The target is a BC1872 family protein from Bacillaceae. The site of interest lies where its helices meet a set of beta strands, and it mixes hydrophobic and charged side chains.

Target sequence: MENCWSKMTVEEKNLVIARDVLRFKCFETIEGLNWYRKHYDLGQWRYFTRLSDAIDLSERMLKGSSIDFQVLISKDKYEITIITAKDKTPLFKTEGSTLPEVICLAALYLNDIAIEYCSLPIK

Starting binder, a 93-residue minibinder: RASRREEVEALRRISRERGSSIRITAPLDVAAELFRELPDLDPADVIVLPAPRESNRRFAEEFLSPAQLEAYRRAEAAGPGDEGALPLRTPRQ

Co-folded model of the target and the binder:
Amino acid sequence: MENCWSKMTVEEKNLVIARDVLRFKCFETIEGLNWYRKHYDLGQWRYFTRLSDAIDLSERMLKGSSIDFQVLISKDKYEITIITAKDKTPLFKTEGSTLPEVICLAALYLNDIAIEYCSLPIK
Amino acid sequence: RASRREEVEALRRISRERGSSIRITAPLDVAAELFRELPDLDPADVIVLPAPRESNRRFAEEFLSPAQLEAYRRAEAAGPGDEGALPLRTPRQ
Repeated sequence: MENCWSKMTVEEKNLVIARDVLRFKCFETIEGLNWYRKHYDLGQWRYFTRLSDAIDLSERMLKGSSIDFQVLISKDKYEITIITAKDKTPLFKTEGSTLPEVICLAALYLNDIAIEYCSLPIK
Repeated sequence: RASRREEVEALRRISRERGSSIRITAPLDVAAELFRELPDLDPADVIVLPAPRESNRRFAEEFLSPAQLEAYRRAEAAGPGDEGALPLRTPRQ
């Protein structure tokens, strides 16, 4: 079954993370205003592509939580497993082609966002 | 895009801050590359797959920097089952 997340552009994926995982305020802009981008750090909106942003996302997800991430680094892919911190019980596992991607997917899972039915980003 | 080195260093930062929140697992060839590129990478932070015990010793001698090898040998000398036991995982005992 196709899923909404896989059909999103990079910008749409970053917006879903900022809006739905991190609960930042996201504003539609009128062409020429651009203050919306100035008031939101564009680096924080690049969770899907910029490693430092994805790592900040993972730190936010793990802070004060009872879970850990386990990352498998392979030649061609990355896997991430969400495990309980105490007894290492796997709760969720997924894979992707980049480290930021698998971190974003883990963050969606932790916030109960189904990749099949993600709401469309604000234009 | 970020290099493999940048990715591992970022993961180590989080793991260090949380104690053991993120574990790096890698096949042998990827692990050898990581240790070569990151001389200060602690062998205890990486789980090498699949690595029988004898292969772990040979891997350590072949691919670890002098500082990494010393950390490995210290862990090996502490004995099996200790926190400082073999930092490279074997698939079975």

Every structure and effect on binding described here is a computed best guess, and none has been measured. The starting binder cannot be placed on the target with confidence. It serves as the current lead until a variant outranks it.

## Step 1: R4I/R18F/S20E

Our model suggests that R4I/R18F/S20E hinders recognition of the target. Two arginines in the binder's helix 1 become hydrophobic, and a serine in the following loop becomes acidic. Neither version docks reliably, so contacts cannot explain the difference, and the starting binder stays.

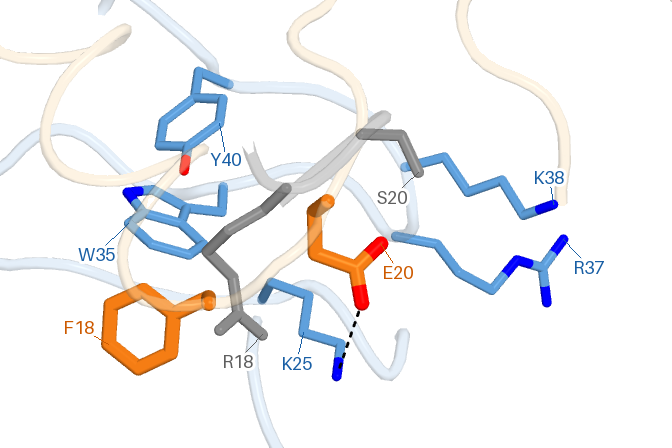
R18F and S20E near target W35, R37, K38 and Y40, with the old binder laid onto the new pose, old side chains gray, new ones orange and target residues blue. These views use one predicted model apiece and draw its polar contacts as dashes; only those that persist from model to model count as bonds in the text.

## Step 2: S21K/T25V

The S21K/T25V variant is predicted to gain a great deal of affinity, and it becomes the current lead. A defined interface appears. In binder strand 1, V25 rests against target Q70 and L72 and makes backbone hydrogen bonds with V71 and I73. Binder loop residue K21 forms a salt bridge with target D68, hydrogen-bonds to the S65 backbone and pairs its own backbone with F69. Valine favors strands and lysine complements aspartate, so either edit or both may encourage this pairing.

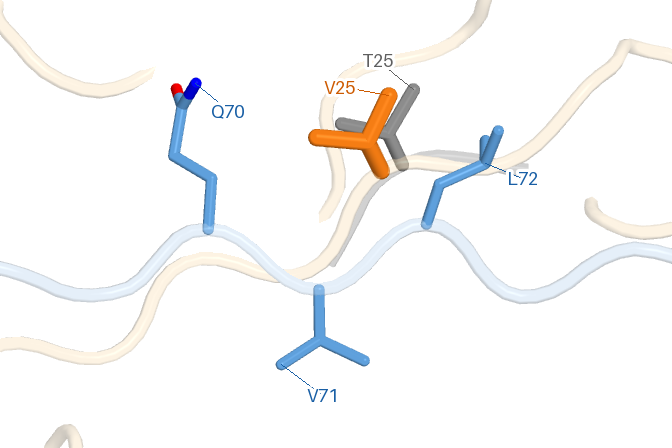
T25V beside target Q70, V71 and L72.

## Step 3: R4W/G19M/V25M

For this binder, R4W/G19M/V25M is predicted to hinder binding and is dropped. Binder W4 still lies against target I73 but trades a hydrogen bond to the S74 backbone for one to Y78. Binder M19 only grazes target K63, M25 keeps the valine's contacts, and binder A2 loses target L51. Methionine may brace the strand less well than valine, though the contacts single out no cause.

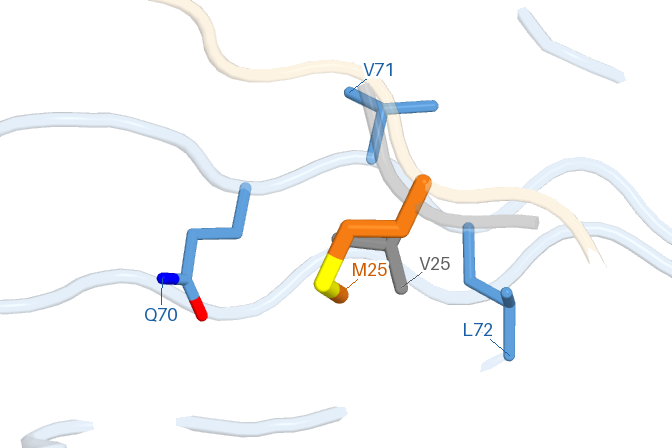
V25M beside target Q70, V71 and L72.

## Step 4: E7I/I22P/R92Y

For binding to the target, E7I/I22P/R92Y is computed to be highly beneficial, and all three edits join the current lead. In helix 1, I7 gives up the glutamate's hydrogen bond to target Y78 and its contact with L51, but stays against Y78 and L99, a patch that plausibly suits a nonpolar residue. Binder P22 leaves target L62 and just brushes Q70, while Y92 makes no lasting contact.

The neighbors shift too. Binder R18 now engages target L62, and binder R23 forms a salt bridge with D68. Binder R4 loses its hold on target I73 and S74, and K21 its bond to S65. Proline may be reshaping the loop, but the credit cannot be divided.

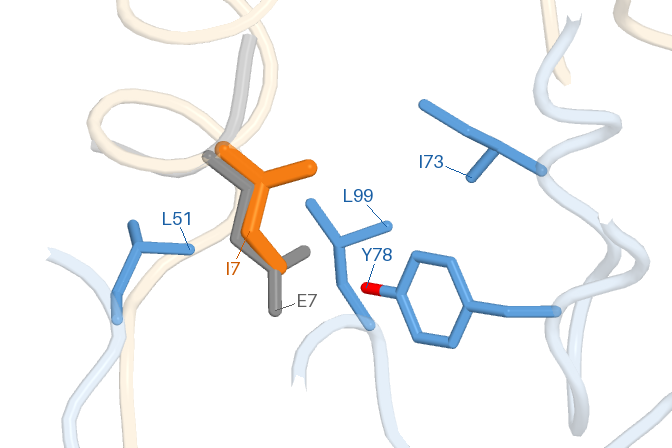
E7I among target L51, I73, Y78 and L99.

## Step 5: R13M/R23W/E33A/I47Y

The R13M/R23W/E33A/I47Y variant, set against the current lead, is a far weaker binder in the prediction, with no dependable placement. In the current lead, R13, R23 and E33 form salt bridges with target E59, D68 and K75 respectively, while I47 skims Q70. Removing those charge pairs together may be the trouble, as may fitting two large aromatics into loops.

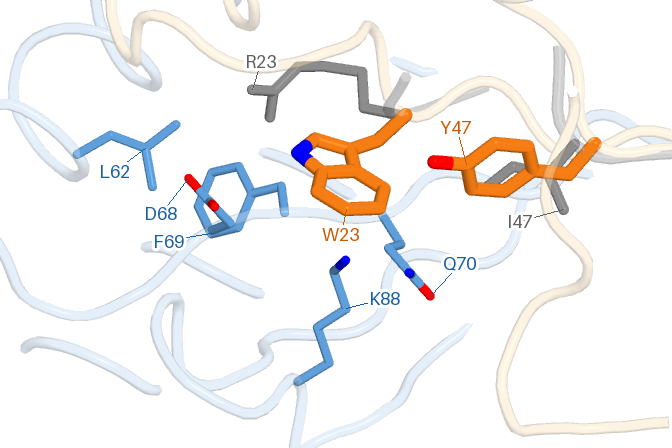
R23W and I47Y with target L62, D68, F69, Q70 and K88.

## Step 6: R18N/R23M

R18N/R23M seems to diminish predicted affinity sharply and is set aside. Binder R18 lies against target L62 and hydrogen-bonds to its backbone, whereas the shorter asparagine holds nothing. Binder M23 loses the salt bridge to target D68, yet makes backbone bonds with F69 and V71 and touches Q70. Elsewhere, binder R13 gains target I55 and A2 loses L51. Since backbone pairing survives, the lost reach of R18 is a reasonable suspect, though it is not tested alone.

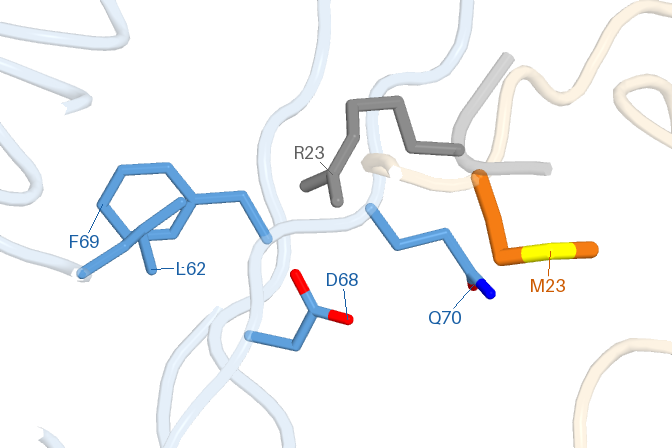
R23M with target L62, D68, F69 and Q70.

## Step 7: A10L/V25F

Our model suggests that A10L/V25F severely hinders recognition, leaving no trustworthy pose. In the current lead, A10 of helix 1 sits against target I55, and V25 against Q70 and L72. Both replacements are still hydrophobic but larger, so crowding at either position is a plausible reading.

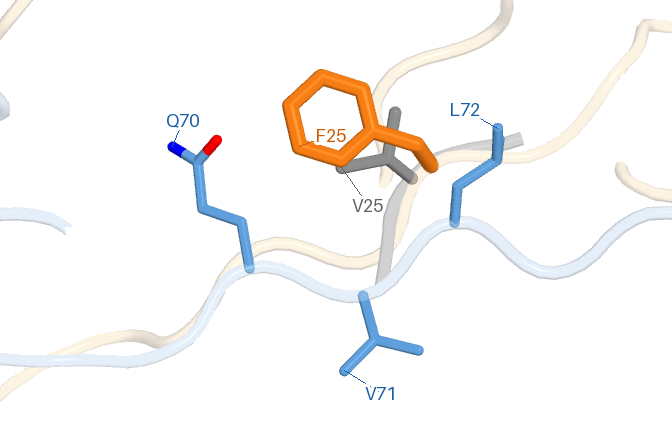
V25F beside target Q70, V71 and L72.

## Step 8: A10N/I14S/I24K/E33L

The A10N/I14S/I24K/E33L variant is expected to lose much of its affinity, and its docking becomes uncertain. Binder A10 and I14 normally cover target I55, and I24 in strand 1 meets I73. All three turn polar, which probably suits those hydrophobic partners poorly. Leucine also cannot replace the salt bridge from binder E33 to target K75.

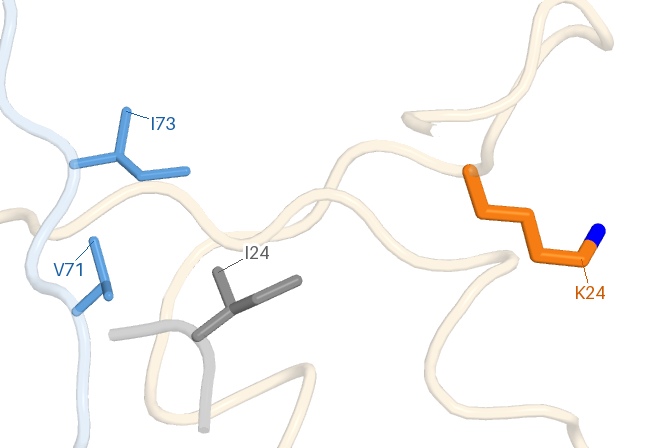
I24K near target V71 and I73, with the variant laid onto the earlier design's pose.

## Step 9: R18W/I24V/V30A

For this binder, R18W/I24V/V30A greatly hinders modelled binding, and no clear pose remains. Tryptophan replaces the arginine that holds target L62. The other edits shorten binder I24, against target I73, and V30 in helix 2, against I73, S74 and K75. Thinner packing around I73 could contribute, as could losing the arginine's hydrogen bond.

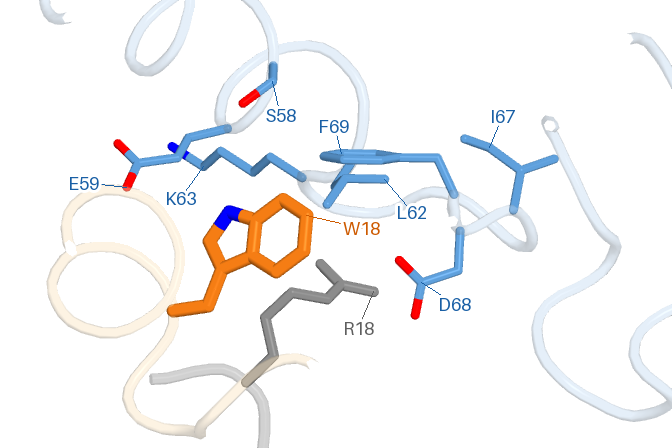
R18W near target E59, L62, I67 and D68, with the variant superposed on the earlier design's pose.

## Step 10: A2L/D29Q/E33D

For binding to the target, A2L/D29Q/E33D is predicted to be very detrimental, with the binder's position unresolved. In the current lead, D29 and E33 of helix 2 both pair with target K75; one now loses its charge and the other some reach. Near the binder's N terminus, leucine adds bulk where A2 meets target L51. Any of these might be responsible.

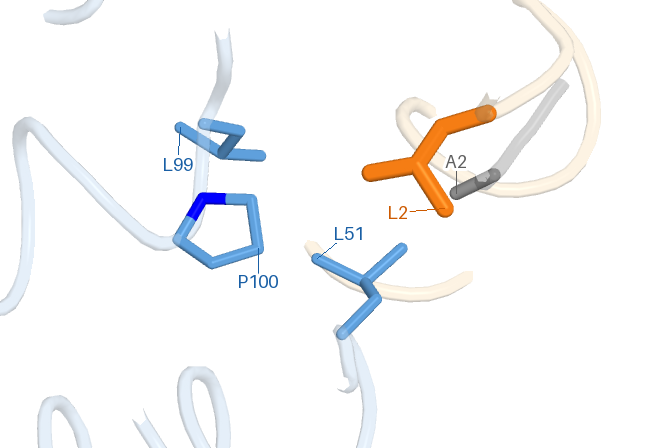
A2L with target L51, L99 and P100.

## Step 11: I7Y/A10E/P27E

The I7Y/A10E/P27E variant is modelled as a much weaker binder than the current lead and finds no reliable placement. Tyrosine enlarges the residue facing target Y78 and L99, and glutamate puts a charge where binder A10 meets hydrophobic I55. Both look awkward, and replacing binder P27, which lightly touches target L72 and I73, may also loosen its loop.

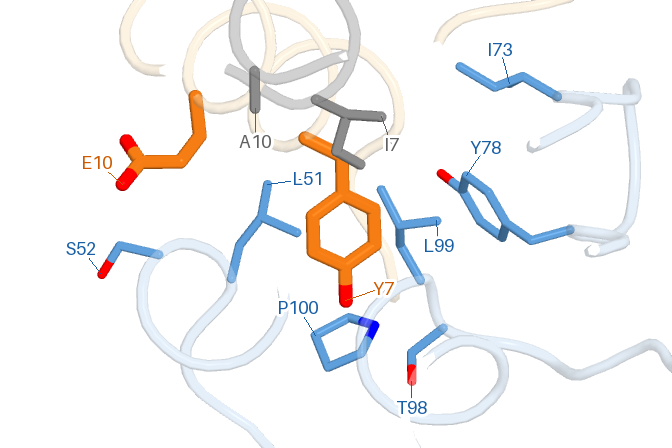
I7Y and A10E with target L51, I73, Y78 and L99.

## Step 12: R1Y/S20D

R1Y/S20D seems to diminish computed affinity considerably, so the current lead stands. Binder position 1 has no stable contact before or after, and loop position 20 loses only a glancing contact with target D68. Repulsion between the two aspartates is conceivable, but the contacts do not explain so large a drop.

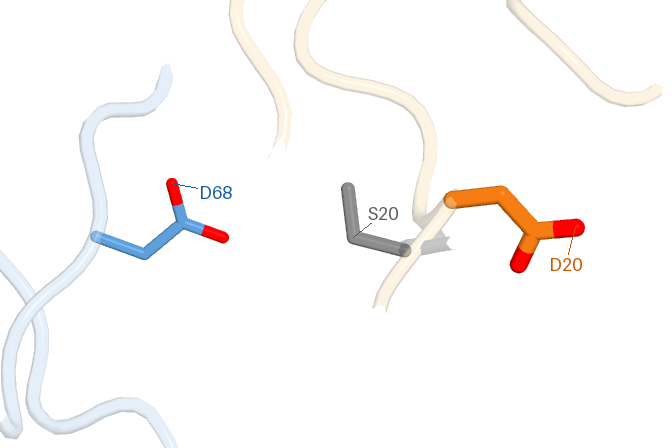
S20D and target D68.

## Step 13: I7L/R13A

Our model suggests that I7L/R13A strongly hinders recognition, and the pose is no longer well defined. Both edits are in helix 1. Alanine removes the salt bridge to target E59, while leucine changes the branching of the side chain against Y78 and L99. The lost charge is the larger chemical change, but shape may matter too.

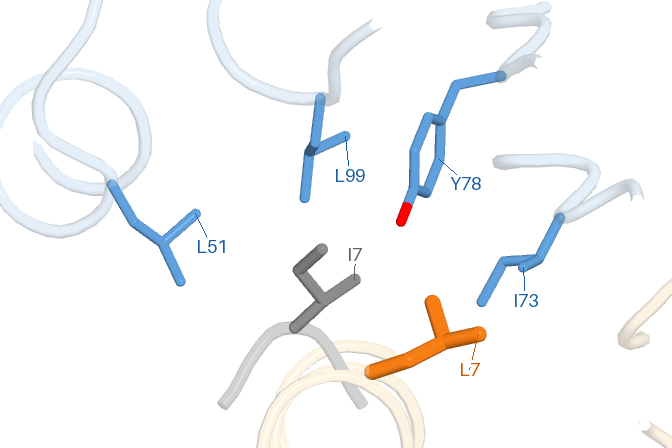
I7L among target L51, I73, Y78 and L99, with the variant laid onto the earlier design's pose.

## Step 14: L11F/K21E/R23S/L49V

The L11F/K21E/R23S/L49V variant loses predicted affinity and is not kept. In helix 1, F11 retains target V71 but exchanges L99 for S58 and F69. Nearby, binder I14 moves from target I55 to E59, and E6 picks up L51. K21E turns a like-charge approach to target K88 into a salt bridge. However, binder S23 loses target D68 and F69, keeping only the backbone bond to V71, and V49 loses a faint touch on L72. The new charge pair apparently cannot offset the other changes.

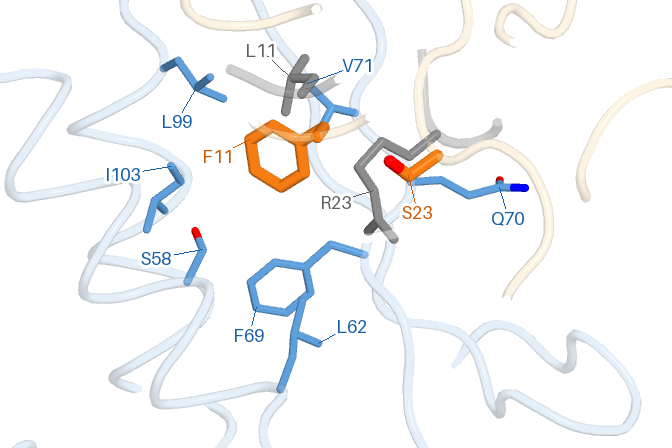
L11F and R23S with target S58, F69, V71 and L99.

## Step 15: R1M/E17Q/V25G/E33D

For this binder, R1M/E17Q/V25G/E33D is expected to hinder binding badly, with no convincing pose. Binder R1 has no lasting contact, and E17Q should relieve a like-charge approach to target E59. Suspicion falls more on V25G, which strips the side chain from target Q70 and L72 and makes the paired strand flexible, and on E33D, which shortens a partner of target K75.

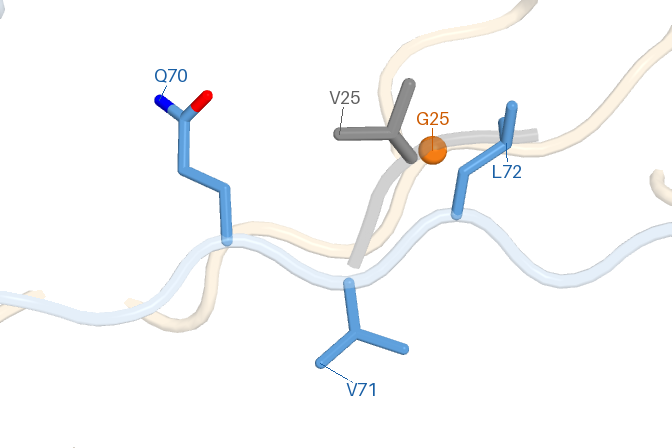
V25G beside target Q70, V71 and L72.

## Step 16: R4L/I24R/V30Y

For binding to the target, R4L/I24R/V30Y is computed to be strongly detrimental, and the binder cannot be placed securely. In the current lead, R4 only grazes target S74 and K75, I24 lies against I73, and V30 spans all three. A charged arginine facing I73 is a plausible mismatch, though its effect cannot be separated from those of the leucine and tyrosine.

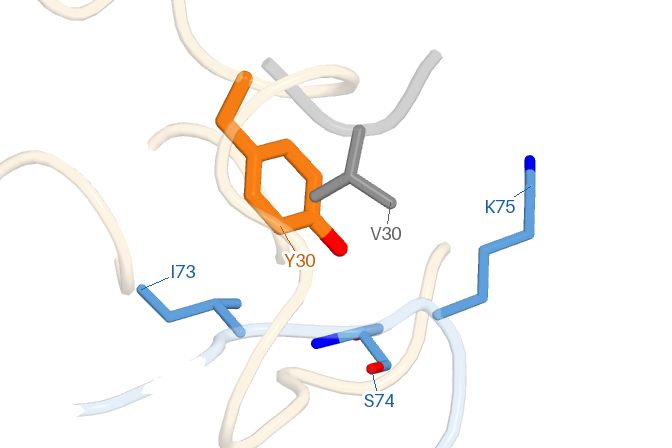
V30Y near target I73, S74 and K75, with the variant superposed on the earlier design's pose.

## Step 17: R1F/L11F/L49F

The R1F/L11F/L49F variant, set against the current lead, is predicted to bind far more weakly and has no settled pose. Of the original residues, only L11 is well engaged, against target V71 and L99; L49 brushes L72 and R1 holds nothing. The variant in step 14 still docks with F11, so that ring's bulk is unlikely to be the whole explanation.

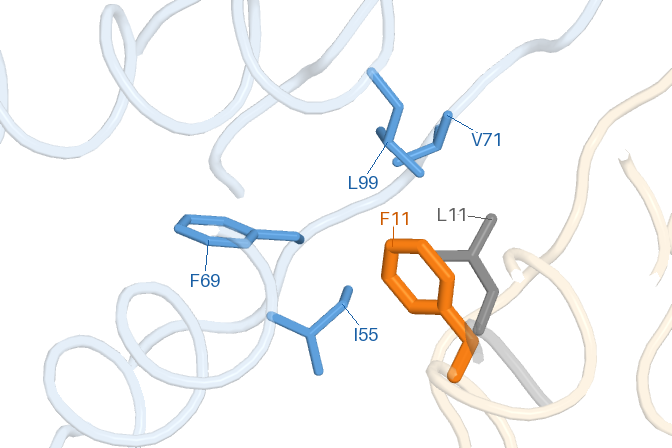
L11F among target I55, F69, V71 and L99.

## Step 18: I7E/I14V/R23A/L69Q

I7E/I14V/R23A/L69Q seems to diminish modelled affinity and is dropped. Binder E7 recovers target L51 and the hydrogen bond to Y78, and V14 keeps I55 while adding F69. Binder A23 retains only its backbone bond to target V71, and Q69 in helix 4 has no steady partner.

Elsewhere, binder R4 bonds to target Y78 and K21 meets K88, but I24 loses I73 and V30 loses K75. The new contacts may not repay this lost packing, the missing arginine and the return of a charge beside target L99.

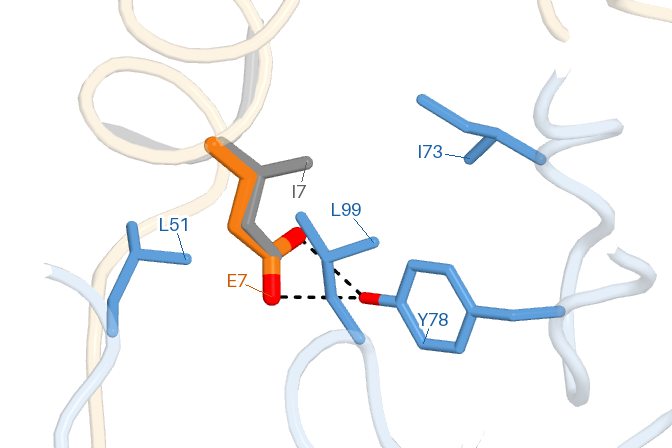
I7E among target L51, I73, Y78 and L99.

## Step 19: K21S/R23M/V30Y/R89I

Our model suggests that K21S/R23M/V30Y/R89I enhances recognition, and this variant becomes the current lead. K21S removes a positive charge close to target K88. Binder M23 gives up the salt bridge to target D68 and a hydrogen bond to F69, but still lies against F69 and pairs with the V71 backbone. Binder Y30 covers target I73, S74 and K75, as valine does, and I89 makes no stable contact. Binder I14 gains target E59, I24 loses I73, and D29 and E33 lose their bridges to K75.

Less repulsion and a broader side chain at position 30 may outweigh the losses, though no edit is isolated. R23M and V30Y are evidently tolerable here, which points to their companion edits, or to context, in steps 6 and 16.

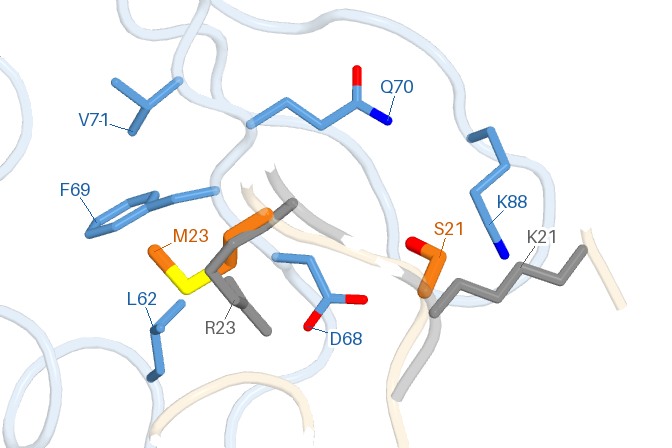
R23M and K21S with target D68, F69, V71 and K88.

## The resulting design

The best design comes from step 19 and is predicted to bind far better than the start. It accumulates steps 2, 4 and 19, for a net change of E7I/I22P/R23M/T25V/V30Y/R89I/R92Y, with position 21 back at serine.

Final sequence: RASRREIVEALRRISRERGSSPMIVAPLDYAAELFRELPDLDPADVIVLPAPRESNRRFAEEFLSPAQLEAYRRAEAAGPGDEGALPLITPYQ

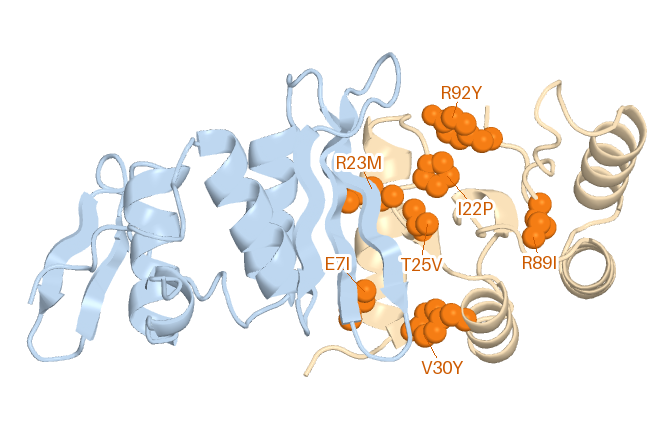
The whole final complex, with the target pale blue, the binder pale orange and side chains that differ from the start as orange spheres.

The predictions favor a binder that pairs its backbone with target V71 and I73 through positions 23 and 25. Valine is the preferred residue tried at 25, lying against target Q70 and L72. Position 23 accepts a long arginine or methionine against F69. Binder P27 adds packing on target L72, and valine or tyrosine at 30 covers I73 to K75.

Alongside, they favor a helix with a compact hydrophobic face: binder I7 against target Y78 and L99, L11 against V71 and L99, and a small A10 with I14 against I55. Just before the helix, A2 meets target L51. Long basic side chains line the rim, with binder R13 reaching target E59, and R18 reaching D68 and the backbones of L62 and I67. Salt bridges to target K75 appear dispensable.

The predictions disfavor charge or extra bulk on that helical face, a charged residue at binder position 24, glycine or a large side chain at 25, loss of R13 or R18, and probably a positive charge beside target K88. Because every step combines edits, each of these preferences remains an inference.